# A nanobody against ribosomal protein uL24

The target was large ribosomal subunit protein uL24 from Cytomitobacter.

Target sequence: MNAINLRIKMGDVVIITNGKDKGASGKISLIDKKNMRVIVEGLNMQTMHQKPTNTAQGGIIKREKSMHVSNVAHIENGKPSKTKYVFKNDKKVLVFRKSEKEVRS

Starting nanobody: QVQLVETGGGLVQPGGSLRLSCAASGFTFSDYGMGWARQVPGKGLEWVSYITYDGNTLYQDSVKGRFTISRDNAKSTVYLQMNSLKPEDTAVYYCATGDTIDEFLGFTGSWGQGTQVTVSS

A model of the two together, with the target as the first chain:
């Protein structure tokens, strides 16, 4: 699988745009580019059933389940905000479309 | 068939360090996420750390800042560097696969036989 270009990066603050956590925001803690999924800290909390093995007892954990990247957006002023790339000093930089402020400082 | 072989366990004093290795074969290693889980005596299995196919990492809160997961795709090997070890880190450590973090957390992929880590004063 070749690299997939995503606008999000580790550590970005994003807002959930769909589902039970819609409107909540959090920091990205994992990006799985191959499957187009992310983990957002504290969000999409679910109970997961760990399957036992021949040597280990299974169990139950509660933690962030991944969500598809289509369910997150960059956040500005508490709202989902669209972004664009611009060139600054010969480098491609991600900015918010309306404010043109950099998404990452 | 998939094989995962853990090495590097042993006895270490509190505050010490160990580096676990997991040699993988039987699948296209560079396409899969890998992780470490552990079974503490008298408790169930718990996940420790996960690394995506392209190197993004996640850690359980109790090990953040002390443990580092890494991978070497050329050697089909995943590592767990364990620093500042505590007695509560005593467990059998297992290497496991998962195409996604959710598959790893559910332990629905393949995993190895484990290596014992004992942290004892």

All structures and binding outcomes here were predicted by computation, not measured.

## CDR1 and target K34

Our model estimated that replacing D with N at nanobody position 31 (numbered sequentially along the chain) left binding about the same. Both residues hydrogen-bonded to target K34 through their backbone, which needs no side-chain charge. The starting design remained the running best.

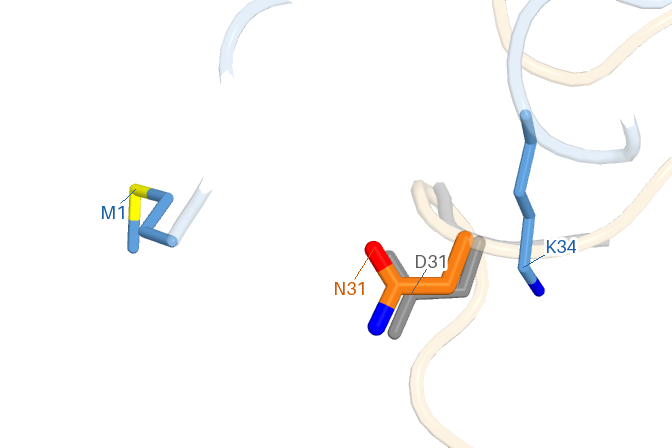
D to N at position 31 near target M1 and K34, with the old side chain gray, the new one orange and target residues blue. Throughout, dashed lines are the polar contacts of just the one model drawn; only those that persist from model to model count as bonds in the text.

## CDR2 and CDR3 side chains

A mutant with N to V at position 56 and D to Q at position 102 was expected to bind more weakly than the running best. N56 had touched target M10, while D102 had rested against target K65 and hydrogen-bonded to S66. The mutant could not be placed reliably, and neither replacement could be blamed alone.

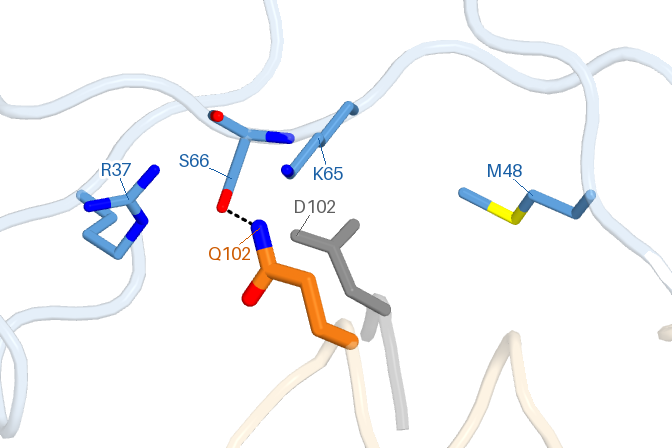
D to Q at position 102, with target R37, M48, K65 and S66.

With L to T at position 105, predicted binding was less strong than that of the running best. L105 had nestled against target M48, I61 and R63, with a backbone hydrogen bond to Q50. The mutant's placement was uncertain, but the shorter, more polar threonine plausibly covered this largely nonpolar patch less well.

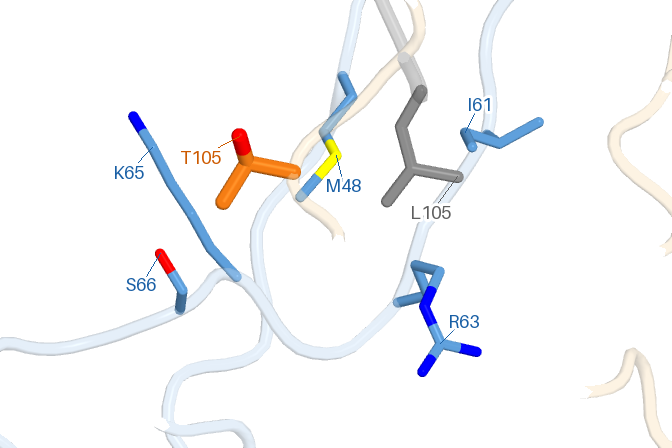
L to T at position 105, overlaid on the earlier pose, with target M48, I61, R63, K65 and S66.

Replacing D with H at position 102 seemed to hurt modelled binding. No dependable complex emerged. A bulky, mostly neutral ring probably could not reproduce aspartate's hydrogen bonding to target S66 or its charge match with target K65.

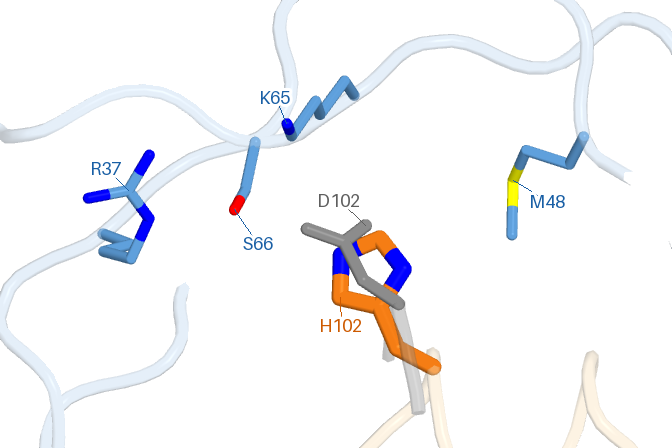
D to H at position 102, with target R37, M48, K65 and S66.

The model estimated that L to I at position 58 boosted binding. Leucine had touched target S29, whereas isoleucine lay against target L30, already contacted by nanobody Y50, T52 and I101. Branching closer to the backbone may have helped it join this hydrophobic cluster. The mutant became the running best.

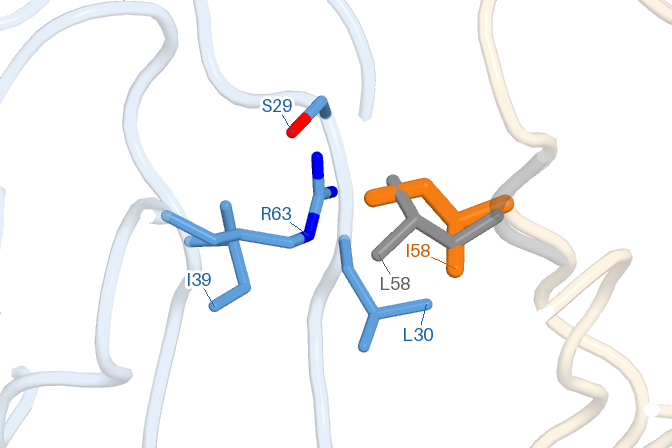
L to I at position 58, with target S29, L30, I39 and R63.

The mutant with T to E at position 100 was expected to bind far more weakly. T100 had sat against target N35, and the mutant had no trustworthy pose. Glutamate may have been too long for the site, or its charge may have been repelled by nearby target D32.

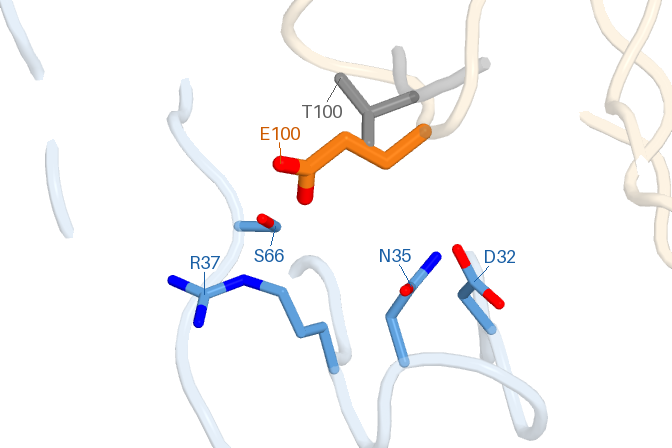
T to E at position 100, with target D32, N35, R37 and S66.

For L to D at position 105, computed binding fell far below that of the running best. The new contacts could not be established, but putting a carboxylate where leucine had met target M48 and I61 would likely sacrifice hydrophobic contact and partly bury a charge.

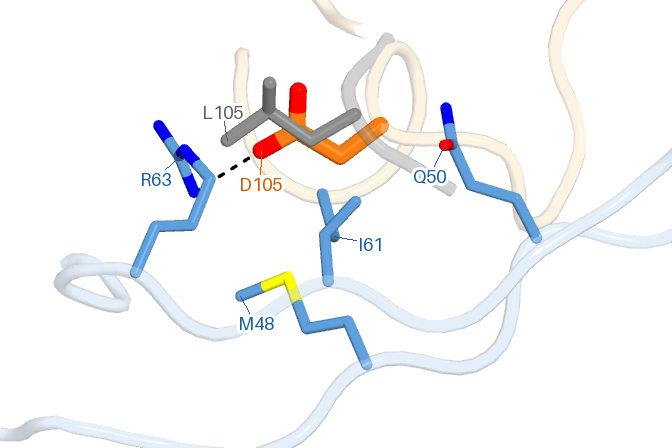
L to D at position 105, with target M48, Q50, I61 and R63.

Changing F to L at position 107 appeared to hurt predicted binding. Leucine still touched target Q50, but neighbouring nanobody G106 lost its backbone hydrogen bond to target K51. The aromatic ring may have helped hold this stretch of CDR3 in place.

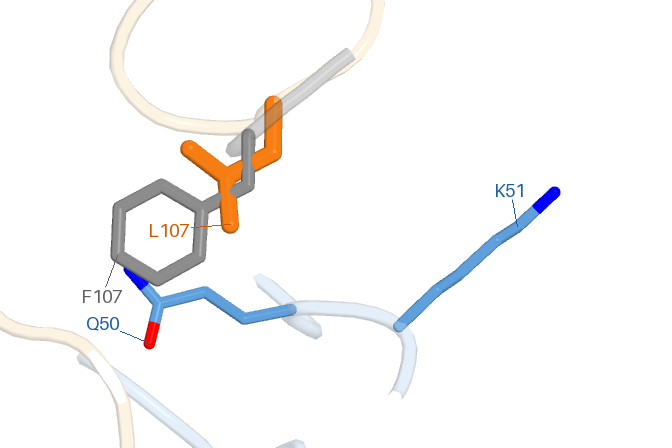
F to L at position 107, with target Q50 and K51.

Our model estimated that D to L at position 102 greatly diminished binding. It gave no reliable arrangement to inspect, but a leucine side chain can neither hydrogen-bond to target S66 nor complement target K65. Like glutamine and histidine, it removed a negative charge that this site seemed to favor.

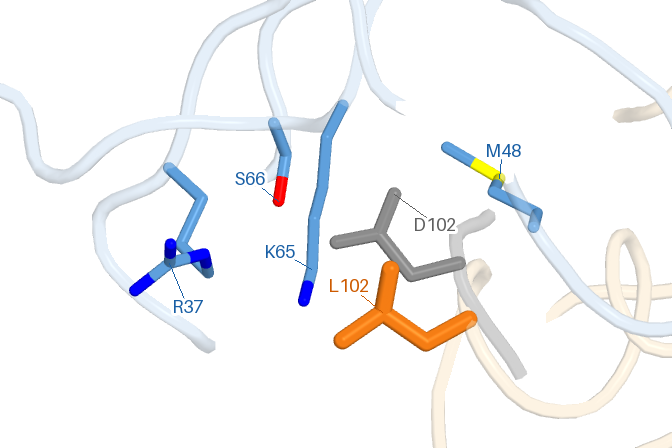
D to L at position 102, overlaid on the earlier pose, with target R37, M48, K65 and S66.

Combining N to R at position 56 with I to S at position 58 was expected to weaken binding greatly. The old residues had contacted target M10 and L30, respectively, and the mutant's pose was unresolved. Serine may have been too small and polar for target L30, though its effect could not be separated from arginine's.

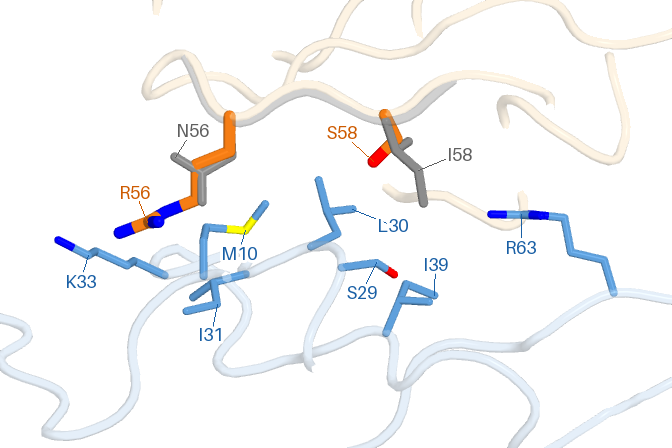
N to R at position 56 and I to S at position 58, overlaid on the earlier pose, with target M10, S29, L30, I31, K33, I39 and R63.

With D to R at position 99 and T to S at position 108, predicted binding was stronger than that of the running best. R99 kept the backbone hydrogen bond to target N35 but gave up the salt bridge to target K34, which paired with nanobody D31 instead. S108 only grazed target K51, where threonine had made fuller contact, and nanobody Q39 lost contact with target A56. The relocated salt bridge may have helped, but neither replacement was tested alone. Both were carried forward.

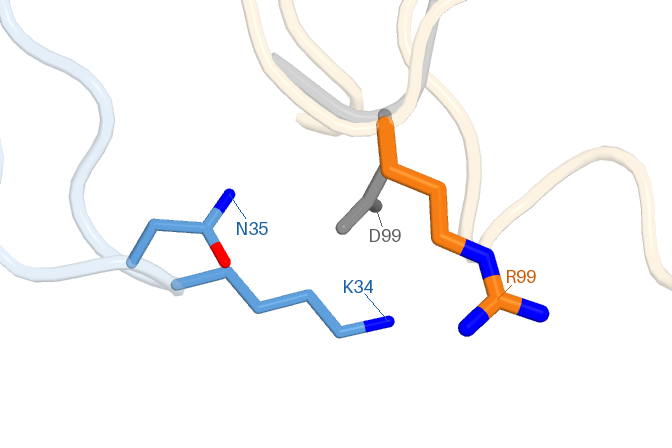
D to R at position 99, with target K34 and N35.

## Late CDR3 and the target's M48 to K51 stretch

Pairing L to M at position 105 with F to M at position 107 seemed to hurt modelled binding badly. M105 kept leucine's contacts with target M48, I61 and Q50 and also reached R63, while M107 still met target Q50. Nanobody N56 lost touch with target M10, but these modest shifts did not explain so large a drop.

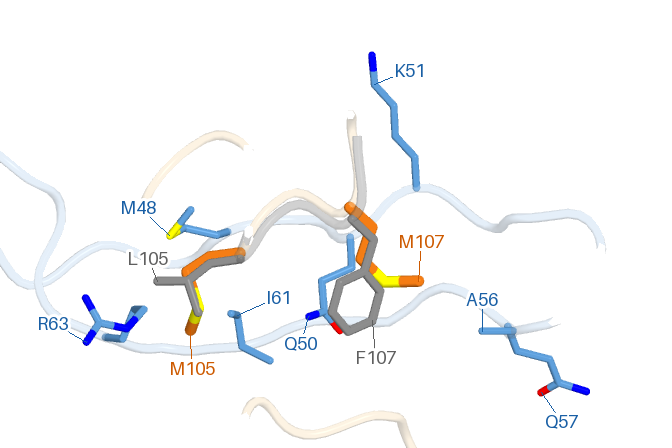
L to M at position 105 and F to M at position 107, with target M48, Q50, K51, A56, Q57, I61 and R63.

The model estimated that I to L at position 58, together with F to L at position 107, sharply diminished binding. The old side chains had met target L30 and Q50, and the new ones could not be located with confidence. Leucine had already been less favorable at each position separately, so both probably contributed.

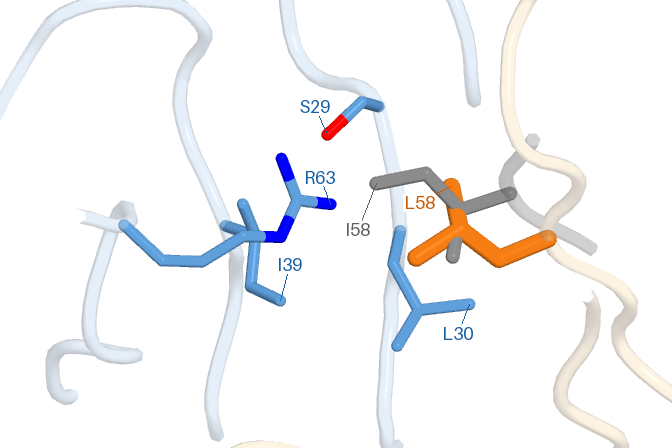
I to L at position 58, with target S29, L30, I39 and R63.

The mutant with L to S at position 105 was expected to bind less tightly. Serine touched and hydrogen-bonded to target R63 but abandoned M48, I61 and Q50. Nanobody I58, D102 and F107 gained contacts with target I39, R63 and I61, respectively. Meanwhile, nanobody N56 left target M10, and nanobody Y94 and G106 lost their hydrogen bonds to target T55 and K51. The gains apparently did not make up for the losses.

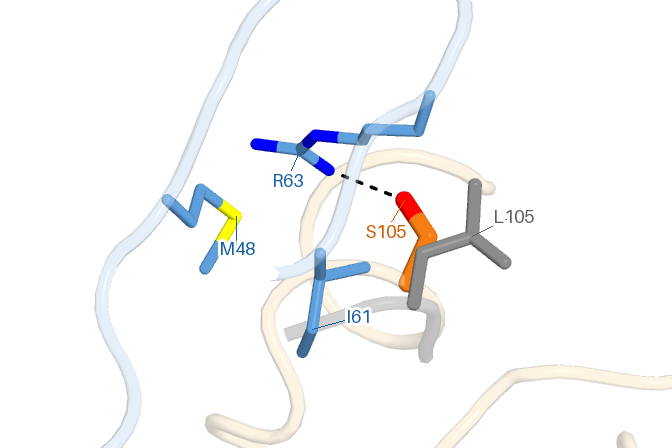
L to S at position 105, with target M48, I61 and R63.

For G to S at position 106, computed binding was far weaker than that of the running best. Glycine had formed a backbone-to-backbone hydrogen bond with target K51, whereas serine merely brushed target H49. Losing that bond was a plausible cause, although the contacts did not show why serine lost it.

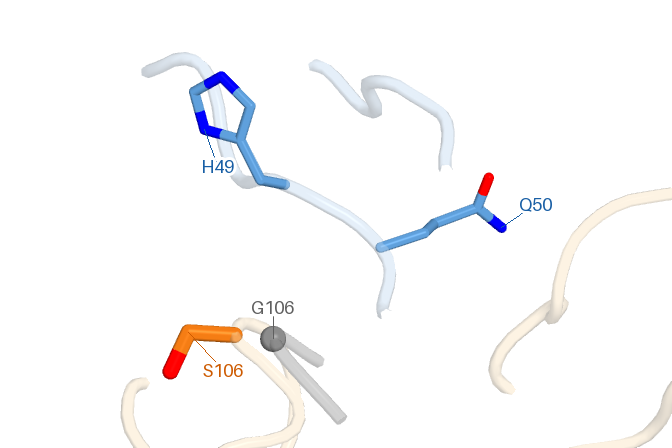
G to S at position 106, with target H49 and Q50.

## Around target K34 and K51

Replacing Y with S at position 53 seemed to help predicted binding greatly. Tyrosine had leaned on target K34, which serine hardly reached. Nanobody D31 now settled against that lysine, giving up its backbone hydrogen bond to it. In the framework, Q39 gained hydrogen bonds to target T55, while Y94 lost its packing there. Removing the bulky ring may have let the nanobody seat itself better. This mutant became the running best.

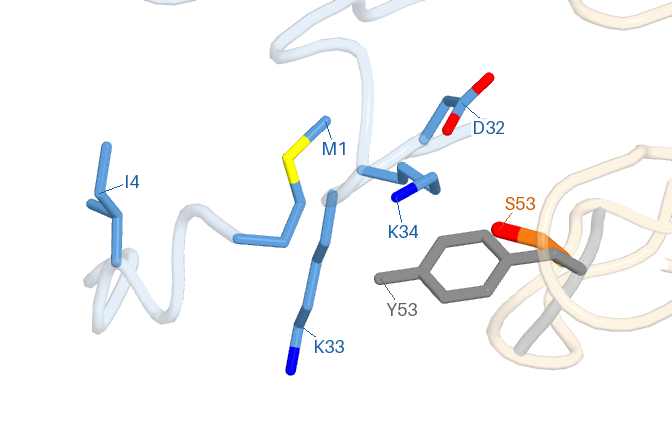
Y to S at position 53, with target M1, I4, D32, K33 and K34.

Our model estimated that G to L at position 106 left binding essentially unchanged. Unlike serine, leucine preserved the backbone bond to target K51, suggesting that the bond mattered more than small size. It added contact with target M48, perhaps offset by the loss of nanobody Q39's hydrogen bonds to target T55. The replacement was not kept.

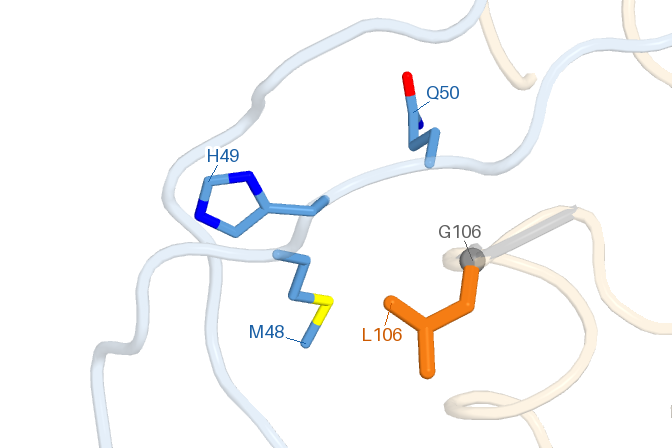
G to L at position 106, with target M48, H49 and Q50.

## The whole interface

The best design overall carried Y to S at position 53, L to I at position 58, D to R at position 99 and T to S at position 108. It was predicted to bind far better than the start, with a confidently modelled interface.

Final nanobody: QVQLVETGGGLVQPGGSLRLSCAASGFTFSDYGMGWARQVPGKGLEWVSYITSDGNTIYQDSVKGRFTISRDNAKSTVYLQMNSLKPEDTAVYYCATGRTIDEFLGFSGSWGQGTQVTVSS

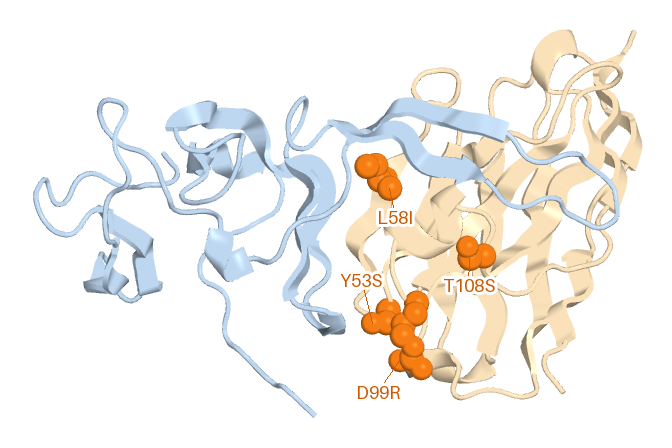
The final complex, with the target pale blue, the nanobody pale orange and side chains that differ from the start as orange spheres.

The predictions favored hydrophobic cover for two target patches: nanobody I58 alongside Y50, T52 and I101 at target L30, and nanobody L105 at target M48 and I61. They also favored aspartate at position 102 beside target K65 and S66, phenylalanine at position 107 against target Q50, and a residue at position 106 that preserved the backbone bond to target K51. Near target K34, they preferred a small serine to tyrosine at position 53. Nanobody R99 and S108 were supported only as a pair.

By the same predictions, the replacements to avoid were polar or charged residues at position 105, neutral ones at position 102, glutamate at position 100, serine at position 106 and leucine at position 107.